Our target was a methylated-DNA--[protein]-cysteine S-methyltransferase from Spirochaetia, possibly a single domain of it: MHRKAFYEPGNAVGGSSLLPGGKSSIPRKKNQFLWKYVAGFSYYRTMKSMESITWHLESLNNGCALVATSERGIAALYLGNDETRLLEDLRQDFPHSSLAPEKNFQPVLNSDGRPAMPVPPLDLRGTEFQRKVWHALQSIPEGQTRTYGEIAASTGNPGAARAVGQACGANRLAVLVPCHRALPANGGMGGFRWGAHWKEWLLQMEAVPRRKTA

The starting design was a 94-residue minibinder: MSREEVIEKFIMEETMREFKRFFDPLMEVFEDEEDKKNLSEVKEVIEEQDFEKLYRLLKEKYELYKSKDEVIAKLFEEFMESIKEKMEELRRRR

The two are predicted to dock like this:
């Protein structure tokens, strides 16, 4: 027989002093669970298992940015003009995380939308293909663009232009993963998760030529 | 709504969301009808997004159980302290 646990109902050293009428209203098995929970061990571990995400808001010349940070780095950067909607987007992307505002933050963007230096680590969450696309996007210099097809080829998946567009739409890090620099081959603007006016603003700030470049 | 009002509203909502995640599994632990009723009252107030009302209710339940069931009383005490800390945090932001 193994050693007895520290607590066994009905098996007490030195006798039990359970008071009449003081019985627990909880069944014995559930009372032991609640005891561990209340004693702080399971409670503390339960709260610590929830991922902690901190967030802050930054003002830009064209509106606002919401930046969210995990212990691995920047996990989200959204652009918009309505702070309440940005926070709802954060809740939707991280529905199982503890979301708390950060008071003491370093700005991630300048007011013109360019990354402030130094750029912190990024927490890129996605499939292997998505991460390949996002890494390829990070290699496109400011002021340049690539077609979805060119990006697909650079990831070793020529012909996957449509899937590249989908990966751009799944990007959670505006500017830092520069999906605004990805365009359709037909010369149009294409989609942008945060809206066409933000994509146009970023490309215009980067002085991207509207006609084919020399 | 001002940026600070947006932030404070979000803090309240996320605190209650987190509290509810912690609280809901406990609803299945109790079999006594009066214990179930007391927990249900707390659950209803959690949905109301009112920290002061929640704190007062938790204190009432703590006092109710303090002499009846030590484990349940401790549970309500921990909830009270968690809410009190968050209420103080919101006050300090102003």
């Amino acid at each position: 027989m193994h050693r007895k646990a520290f607590y066994e109902p009905g098996n007490a050293v030195g006798g039990s002093s359970l008071l009449p009428g003081g019985k627990s209203s909880i069944p014995r098995k559930k009372n032991q669970f609640l005891w561990k929970y209340v004693a702080g061990f399971s409670y503390y571990r339960t709260m610590k298992s929830m991922e902690s995400i901190t967030w802050h808001l930054e003002s830009l010349n064209n509106g606002c940015a919401l930046v969210a940070t995990s212990e691995r780095g920047i996990a989200a950067l959204y652009l918009g003009n309505d702070e309440t909607r940005l926070l709802e987007d954060l809740r939707q992307d991280f529905p199982h995380s503890s979301l708390a505002p950060e008071k003491n933050f370093q700005p991630v963007l300048n007011s013109d939308g360019r990354p402030a230096m130094p750029v912190p680590p990024l927490d890129l969450r996605g499939t292997e293909f998505q991460r390949k696309v996002w890494h390829a996007l990070q290699s496109i210099p400011e002021g340049q663009t690539r077609t979805y097809g060119e990006i697909a080829a650079s990831t070793g998946n020529p012909g996957a232009a449509r899937a590249v567009g989908q990966a751009c739409g799944a990007n959670r890090l505006a500017v830092l993963v520069p999906c605004h620099r990805a365009l359709p081959a037909n010369g149009g603007m294409g989609g942008f998760r945060w809206g066409a006016h933000w994509k146009e603003w970023l490309l215009q700030m980067e002085a991207v030529p509207r006609r084919k470049t020399a | 709504m001002s940026r600070e009002e947006v932030i404070e509203k979000f803090i309240m909502e996320e605190t209650m969301r987190e509290f509810k995640r912690f609280f809901d599994p406990l609803m299945e632990v109790f079999e006594d009808e009066e214990d179930k009723k007391n927990l249900s009252e707390v659950k209803e107030v959690i949905e109301e997004q009112d920290f002061e009302k929640l704190y007062r209710l938790l204190k009432e339940k703590y006092e109710l159980y303090k002499s009846k069931d030590e484990v349940i009383a401790k549970l309500f005490e921990e909830f009270m302290e968690s809410i009190k800390e968050k209420m103080e945090e919101l006050r300090r932001r102003r």

The site had two parts. The binder's first helix lay across target W55, L87, L99 and P101, with R91 alongside, then ran toward the target helix bearing F33, L34, W35, Y37 and V38. The binder's fourth helix met that same target helix.

None of these binders was made or assayed, so every structure and outcome here is a prediction. Each mutant was built from, and compared with, the best design so far, which I'll call the reference.

## Mutant 1

The binder replacements F10L, R21P, E31D and D35I were predicted to destabilize the complex severely. F10 had nestled among target W55, L87, R91 and L99, and leucine may have filled that space poorly. Proline could also have bent the first helix where R21 met target M50, while E31 and D35 had made polar links to target K30 and S25. No reliable pose emerged, so these explanations remained guesses.

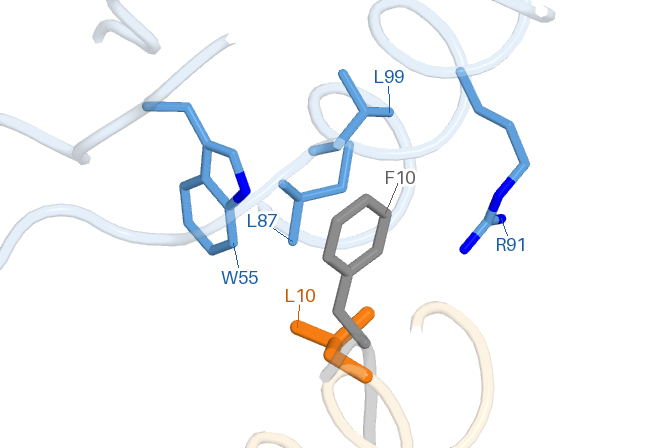
F10L overlaid on the reference pose near target W55, L87, R91 and L99, with the old side chain gray, the new one orange and target residues blue. Dashes in these pictures mark polar contacts in a single prediction; the text counts only contacts that most of the models share.

## Mutant 2

With E14Q, R17E, F22Y and I72L, the design ranked worse. Binder E14 had formed a salt bridge with target R91, which neutral glutamine cannot do. R17E removed a positive charge near that arginine, which might have helped, but the combination yielded no trustworthy pose. I couldn't tell what became of F22's backbone hydrogen bond to target Y37, or I72's contact with target I26.

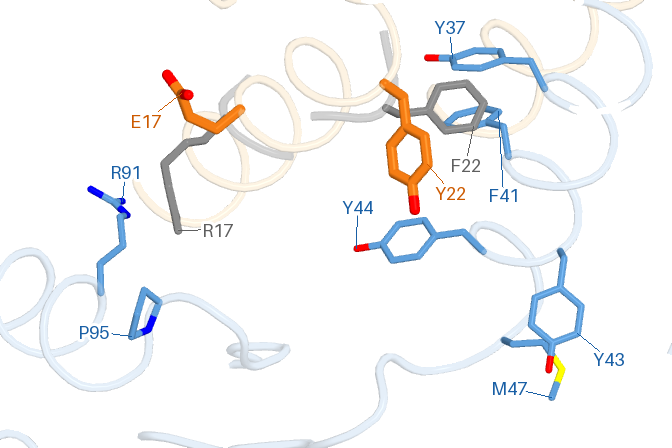
F22Y and R17E with target Y37, F41, Y44, R91 and P95.

## Mutant 3

Combining F10W, E14K, F22M and K68R gave what was expected to be a much weaker binder. Tryptophan may have been too bulky for F10's niche, and lysine at 14 would put a positive charge beside target R91. Binder F22 also lost its ring, while K68 had only grazed the target. With the pose uncertain, no single replacement could be blamed.

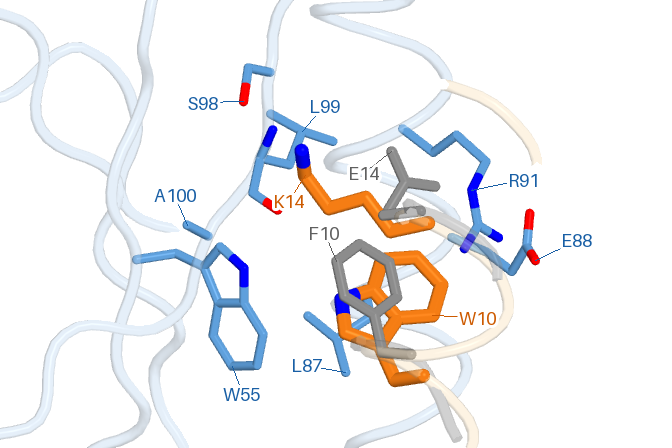
F10W and E14K overlaid on the reference pose, beside target W55, L87, R91 and L99.

## Mutant 4

I11P, E14I, E18W and D69E together were predicted to destabilize the complex, and no dependable pose was found. Binder I11 had rested on target P101, and proline there risked breaking the helix. Isoleucine at 14 gave up the salt bridge to target R91. Binder E18 had made little contact, but lengthening D69 may have upset its hydrogen bonds to target S24 and S25.

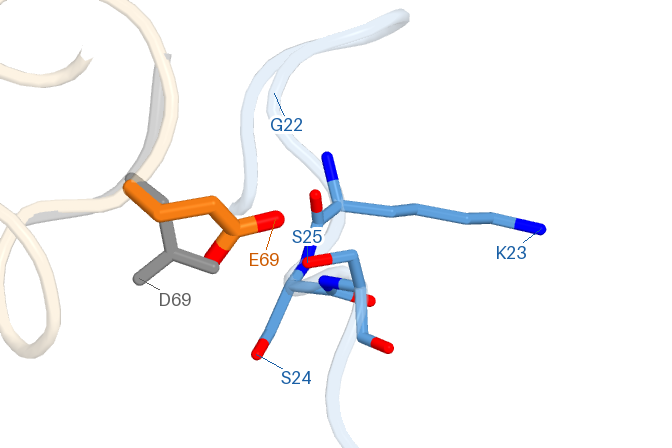
D69E overlaid on the reference pose, near target K23, S24 and S25.

## Mutant 5

The pair F22Y and D32I left the ranking essentially unchanged. Binder Y22 kept the backbone hydrogen bond to target Y37 and added packing against target Y37, F41 and Y44. I32 touched target S25, as the aspartate had. The extra aromatic contact brought no net gain, but it suggested that F22Y alone did not explain mutant 2.

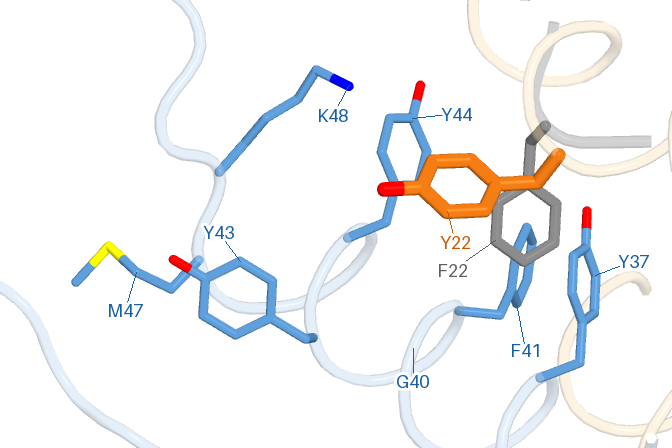
F22Y among target Y37, F41 and Y44.

## Mutant 6

F30L with V71A was expected to make a stronger binder, and this became the reference. Both side chains shrank. F30 had lain against target I26 and L34, whereas leucine just brushed L34. Alanine at 71 kept valine's contacts with target L34 and W35.

The binder shifted: its E78 gained a hydrogen bond to target S42, its D35 traded target S25 for a salt bridge with K30, and its V29 and E31 let go of that lysine. Perhaps less bulk allowed a better seating, though neither replacement was tested alone.

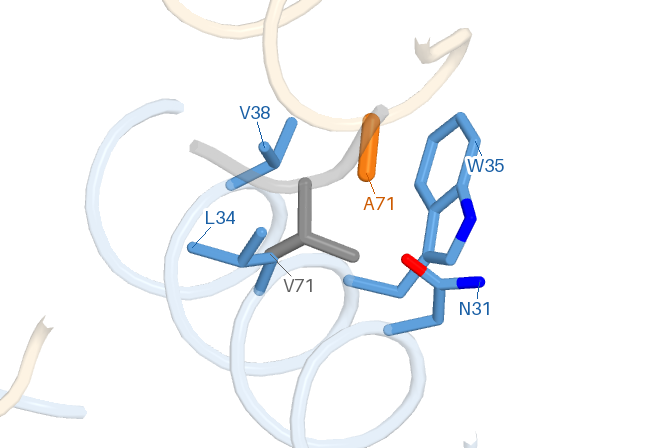
V71A beside target L34, W35 and V38.

## Mutant 7

Predicted stability hardly moved with I11M and E78K. Methionine took over isoleucine's contact with target P101. Binder E78 had touched target F41, hydrogen-bonded to S42 and paired with R45; lysine lost the polar links and lay along target V38 and F41. That even a charge reversal was tolerated hinted that those links were worth little, although new packing elsewhere may have compensated.

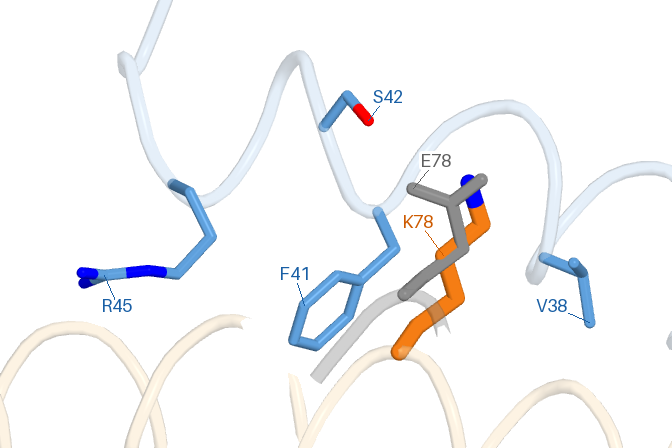
E78K with target V38, F41, S42 and R45.

## Mutant 8

V6I, E70D, A71G and E85M ranked about level with the reference. Binder I6 pressed on target E83, which valine had scarcely reached. Meanwhile the fourth helix loosened in a shifted pose: positions 70 and 71 left target W35, and methionine could not keep E85's salt bridge to target R45. The contacts did not explain why those losses cost so little.

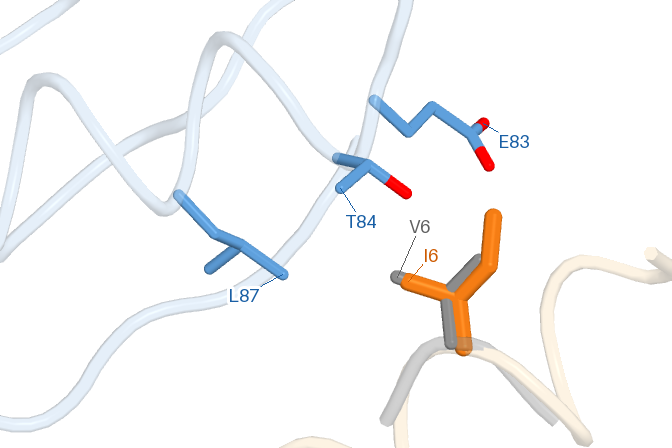
V6I near target E83, T84 and L87.

## Mutant 9

Two alanines, E31A and E70A, made no real difference to predicted binding. Binder position 31 only skimmed the target before and after. A70 still touched target W35, suggesting that this contact did not need the glutamate's charge.

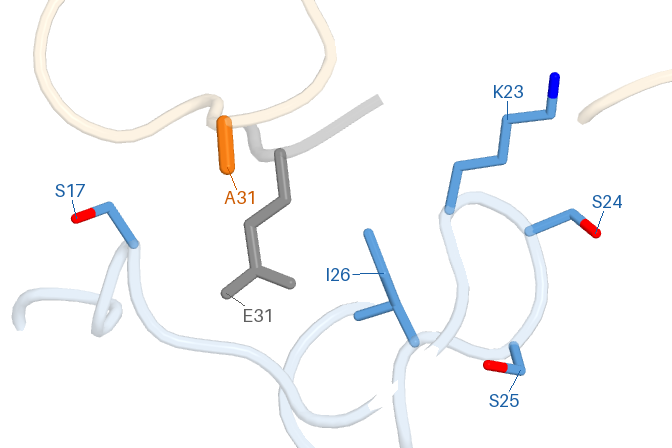
E31A near target S17, K23 and S24.

## Mutant 10

The mutant carrying E18S, E31N, A71M and I72T was expected to bind about as well as the reference. Binder E18 and E31 had been marginal, while A71 had touched target L34 and W35, and I72 had touched L34. After a shift in pose, none of these positions held a steady contact. As in mutant 8, this end of the interface seemed forgiving.

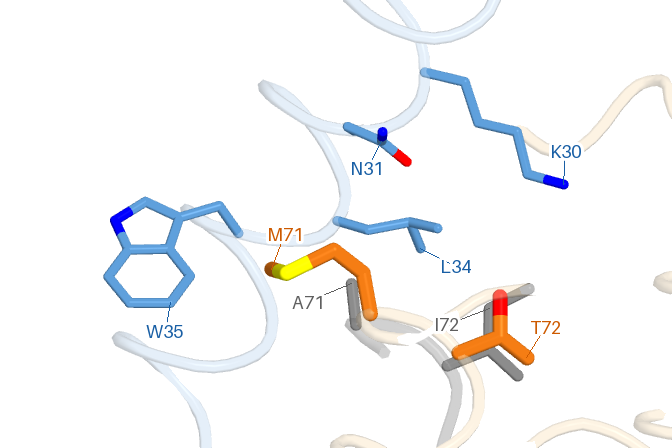
A71M and I72T with target N31, L34 and W35.

## Mutant 11

E78L and R93H were predicted to stabilize the complex greatly, giving us a new reference. Leucine exchanged E78's polar links for packing against target F41, S42 and R45; an aromatic ring and an arginine's hydrocarbon stem make plausible partners for it. Binder R93 had hardly reached the target, but histidine hydrogen-bonded to the backbone of target P101 and lay against P101, E102 and K103.

The pose moved too, bringing binder E18 and R21 onto target Y44 and taking binder I11 off P101. Either replacement, or both, could have driven the gain.

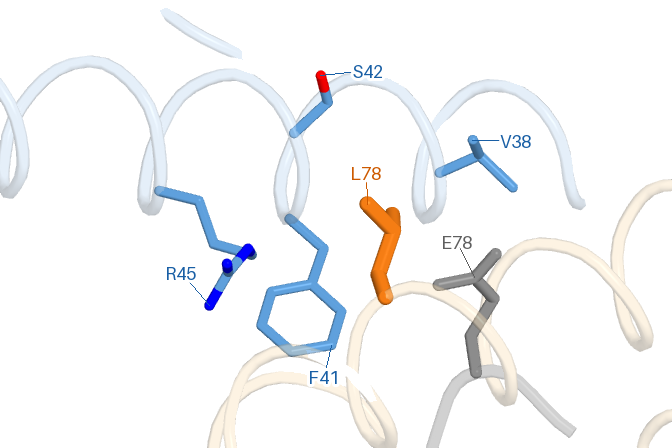
E78L against target F41, S42 and R45.

## Mutant 12

The design ranked far worse with F10E, F22L, E70F and H93Q, and had no credible pose. Glutamate put a charge into F10's largely hydrophobic niche, a likely penalty. Binder F22 had by now settled against target G40, F41 and Y44, and H93 against the target's P101 loop, and both lost their rings. The effect of phenylalanine at 70, beside target W35, was unknown.

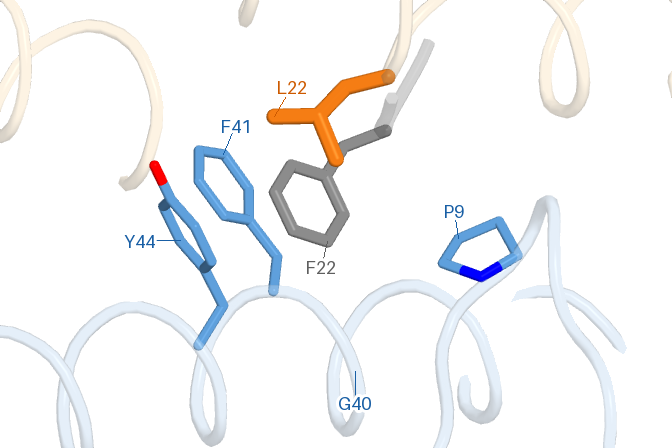
F22L overlaid on the reference pose, near target G40, F41 and Y44.

## Mutant 13

R21M, D35S, I72L and E89I produced an expected stronger binder, which took over as the reference. Methionine kept R21's contact with target Y44 and added target Y7, a good setting for a flexible, nonpolar side chain. Isoleucine at 89 met target P101 as glutamate had, but without a charge against that ring.

Binder position 35 stayed clear of the target, L72 eased away from target L34, and binder P25 gained target Y37. I would suspect the hydrophobic replacements at 21 and 89, but neither was isolated.

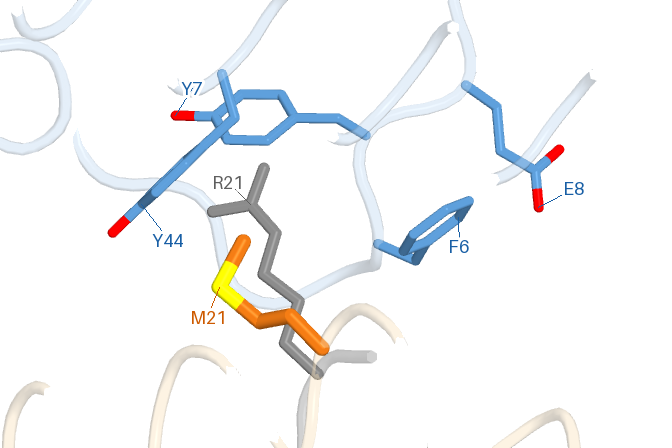
R21M with target F6, Y7 and Y44.

## Mutant 14

A large destabilization was predicted for M21E, P25E, A71P and L78K. Glutamates at 21 and 25 lost the packing on target Y7, Y44 and Y37. Proline at 71 left target L34 and W35, and lysine at 78 left F41 and R45, as the binder shifted. Lysine there had been tolerated in mutant 7, but this time it displaced a leucine. Charging several nonpolar contacts at once probably did the damage.

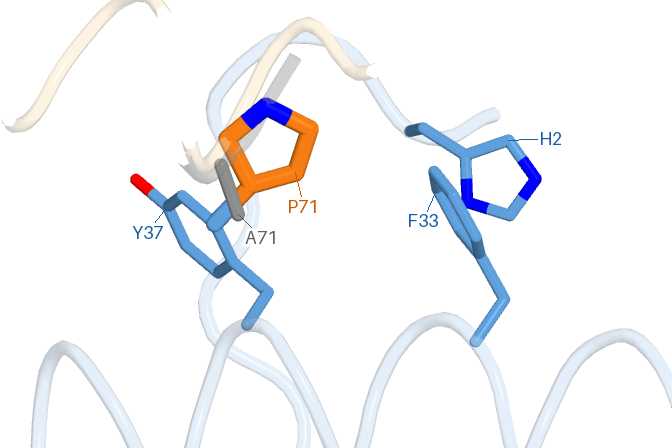
A71P near target F33 and Y37, with the old binder overlaid on the new pose.

## Mutant 15

L26V and H93Y ranked much the same as the reference. Valine preserved leucine's contacts with target L34 and Y37. Tyrosine lay along target P101, E102 and K103, and a backbone hydrogen bond with K103 replaced histidine's bond to P101. Apparently either ring could serve at binder position 93.

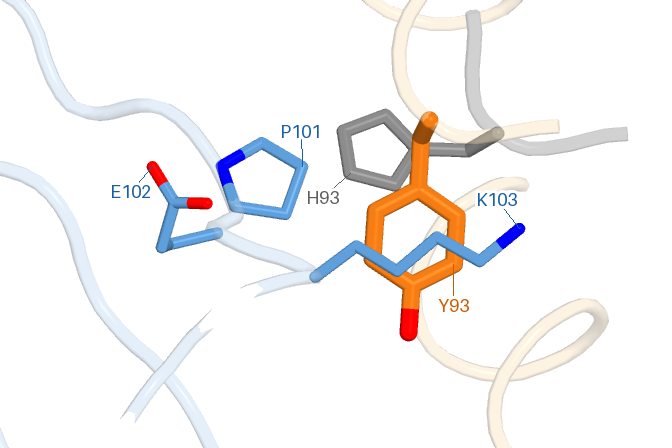
Binder H93Y along target P101, E102 and K103.

## Mutant 16

With K68Y and L78W, we had a predicted much weaker binder. Position 68 made no steady target contact either way. Tryptophan reached target V38 and S42 as well as leucine's partners F41 and R45, yet binder E85 lost its salt bridge to R45 and binder P25 left target Y37. The large ring may have wedged the surfaces apart, though an indirect effect of K68Y could not be excluded.

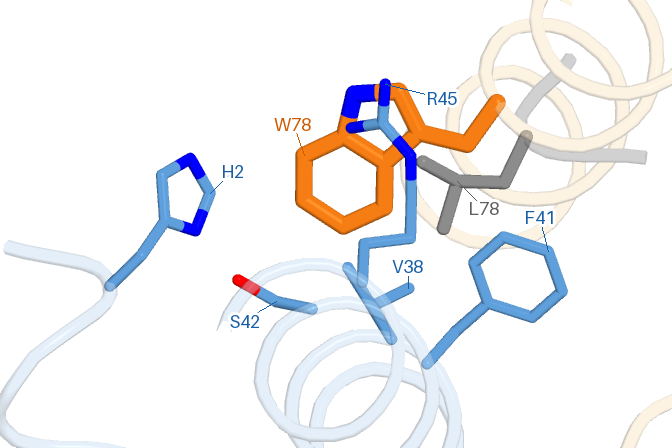
L78W with target V38, F41, S42 and R45.

## What the predictions favored

The best design overall was mutant 13, which carried R21M, F30L, D35S, V71A, I72L, E78L, E89I and R93H. It ranked far better than the start, with a confidently modelled interface.

Its sequence was: MSREEVIEKFIMEETMREFKMFFDPLMEVLEDEESKKNLSEVKEVIEEQDFEKLYRLLKEKYELYKSKDEALAKLFELFMESIKEKMEILRRHR

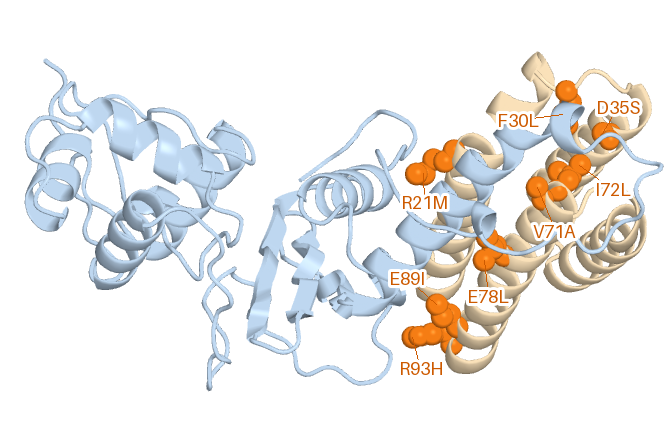
The final complex, with the target pale blue, the binder pale orange and side chains that differ from the start as orange spheres.

So what did this target want? The predictions favored keeping binder F10 among target W55, L87, R91 and L99, with acidic E13 and E14 facing R91. Every mutant that replaced F10 or E14 ranked worse, though always alongside other replacements.

Along the target's aromatic helix, they favored an aromatic ring at binder position 22, methionine at 21 against Y7 and Y44, and nonpolar residues at 25 and 26 against Y37. Leucine suited binder position 78, beside F41, with binder E81 and E85 pairing with target R45. At the target's P101 loop, the preference was for isoleucine at 89 and histidine or tyrosine at 93. Binder positions 31, 35 and 70 through 72 were more permissive.

The predictions argued against prolines introduced into the contacting helices, charges on the nonpolar patches, a positive residue at 14 and tryptophan at 10 or 78. Moderate side chains that fitted the surface fared better than bulky ones that simply touched more of it.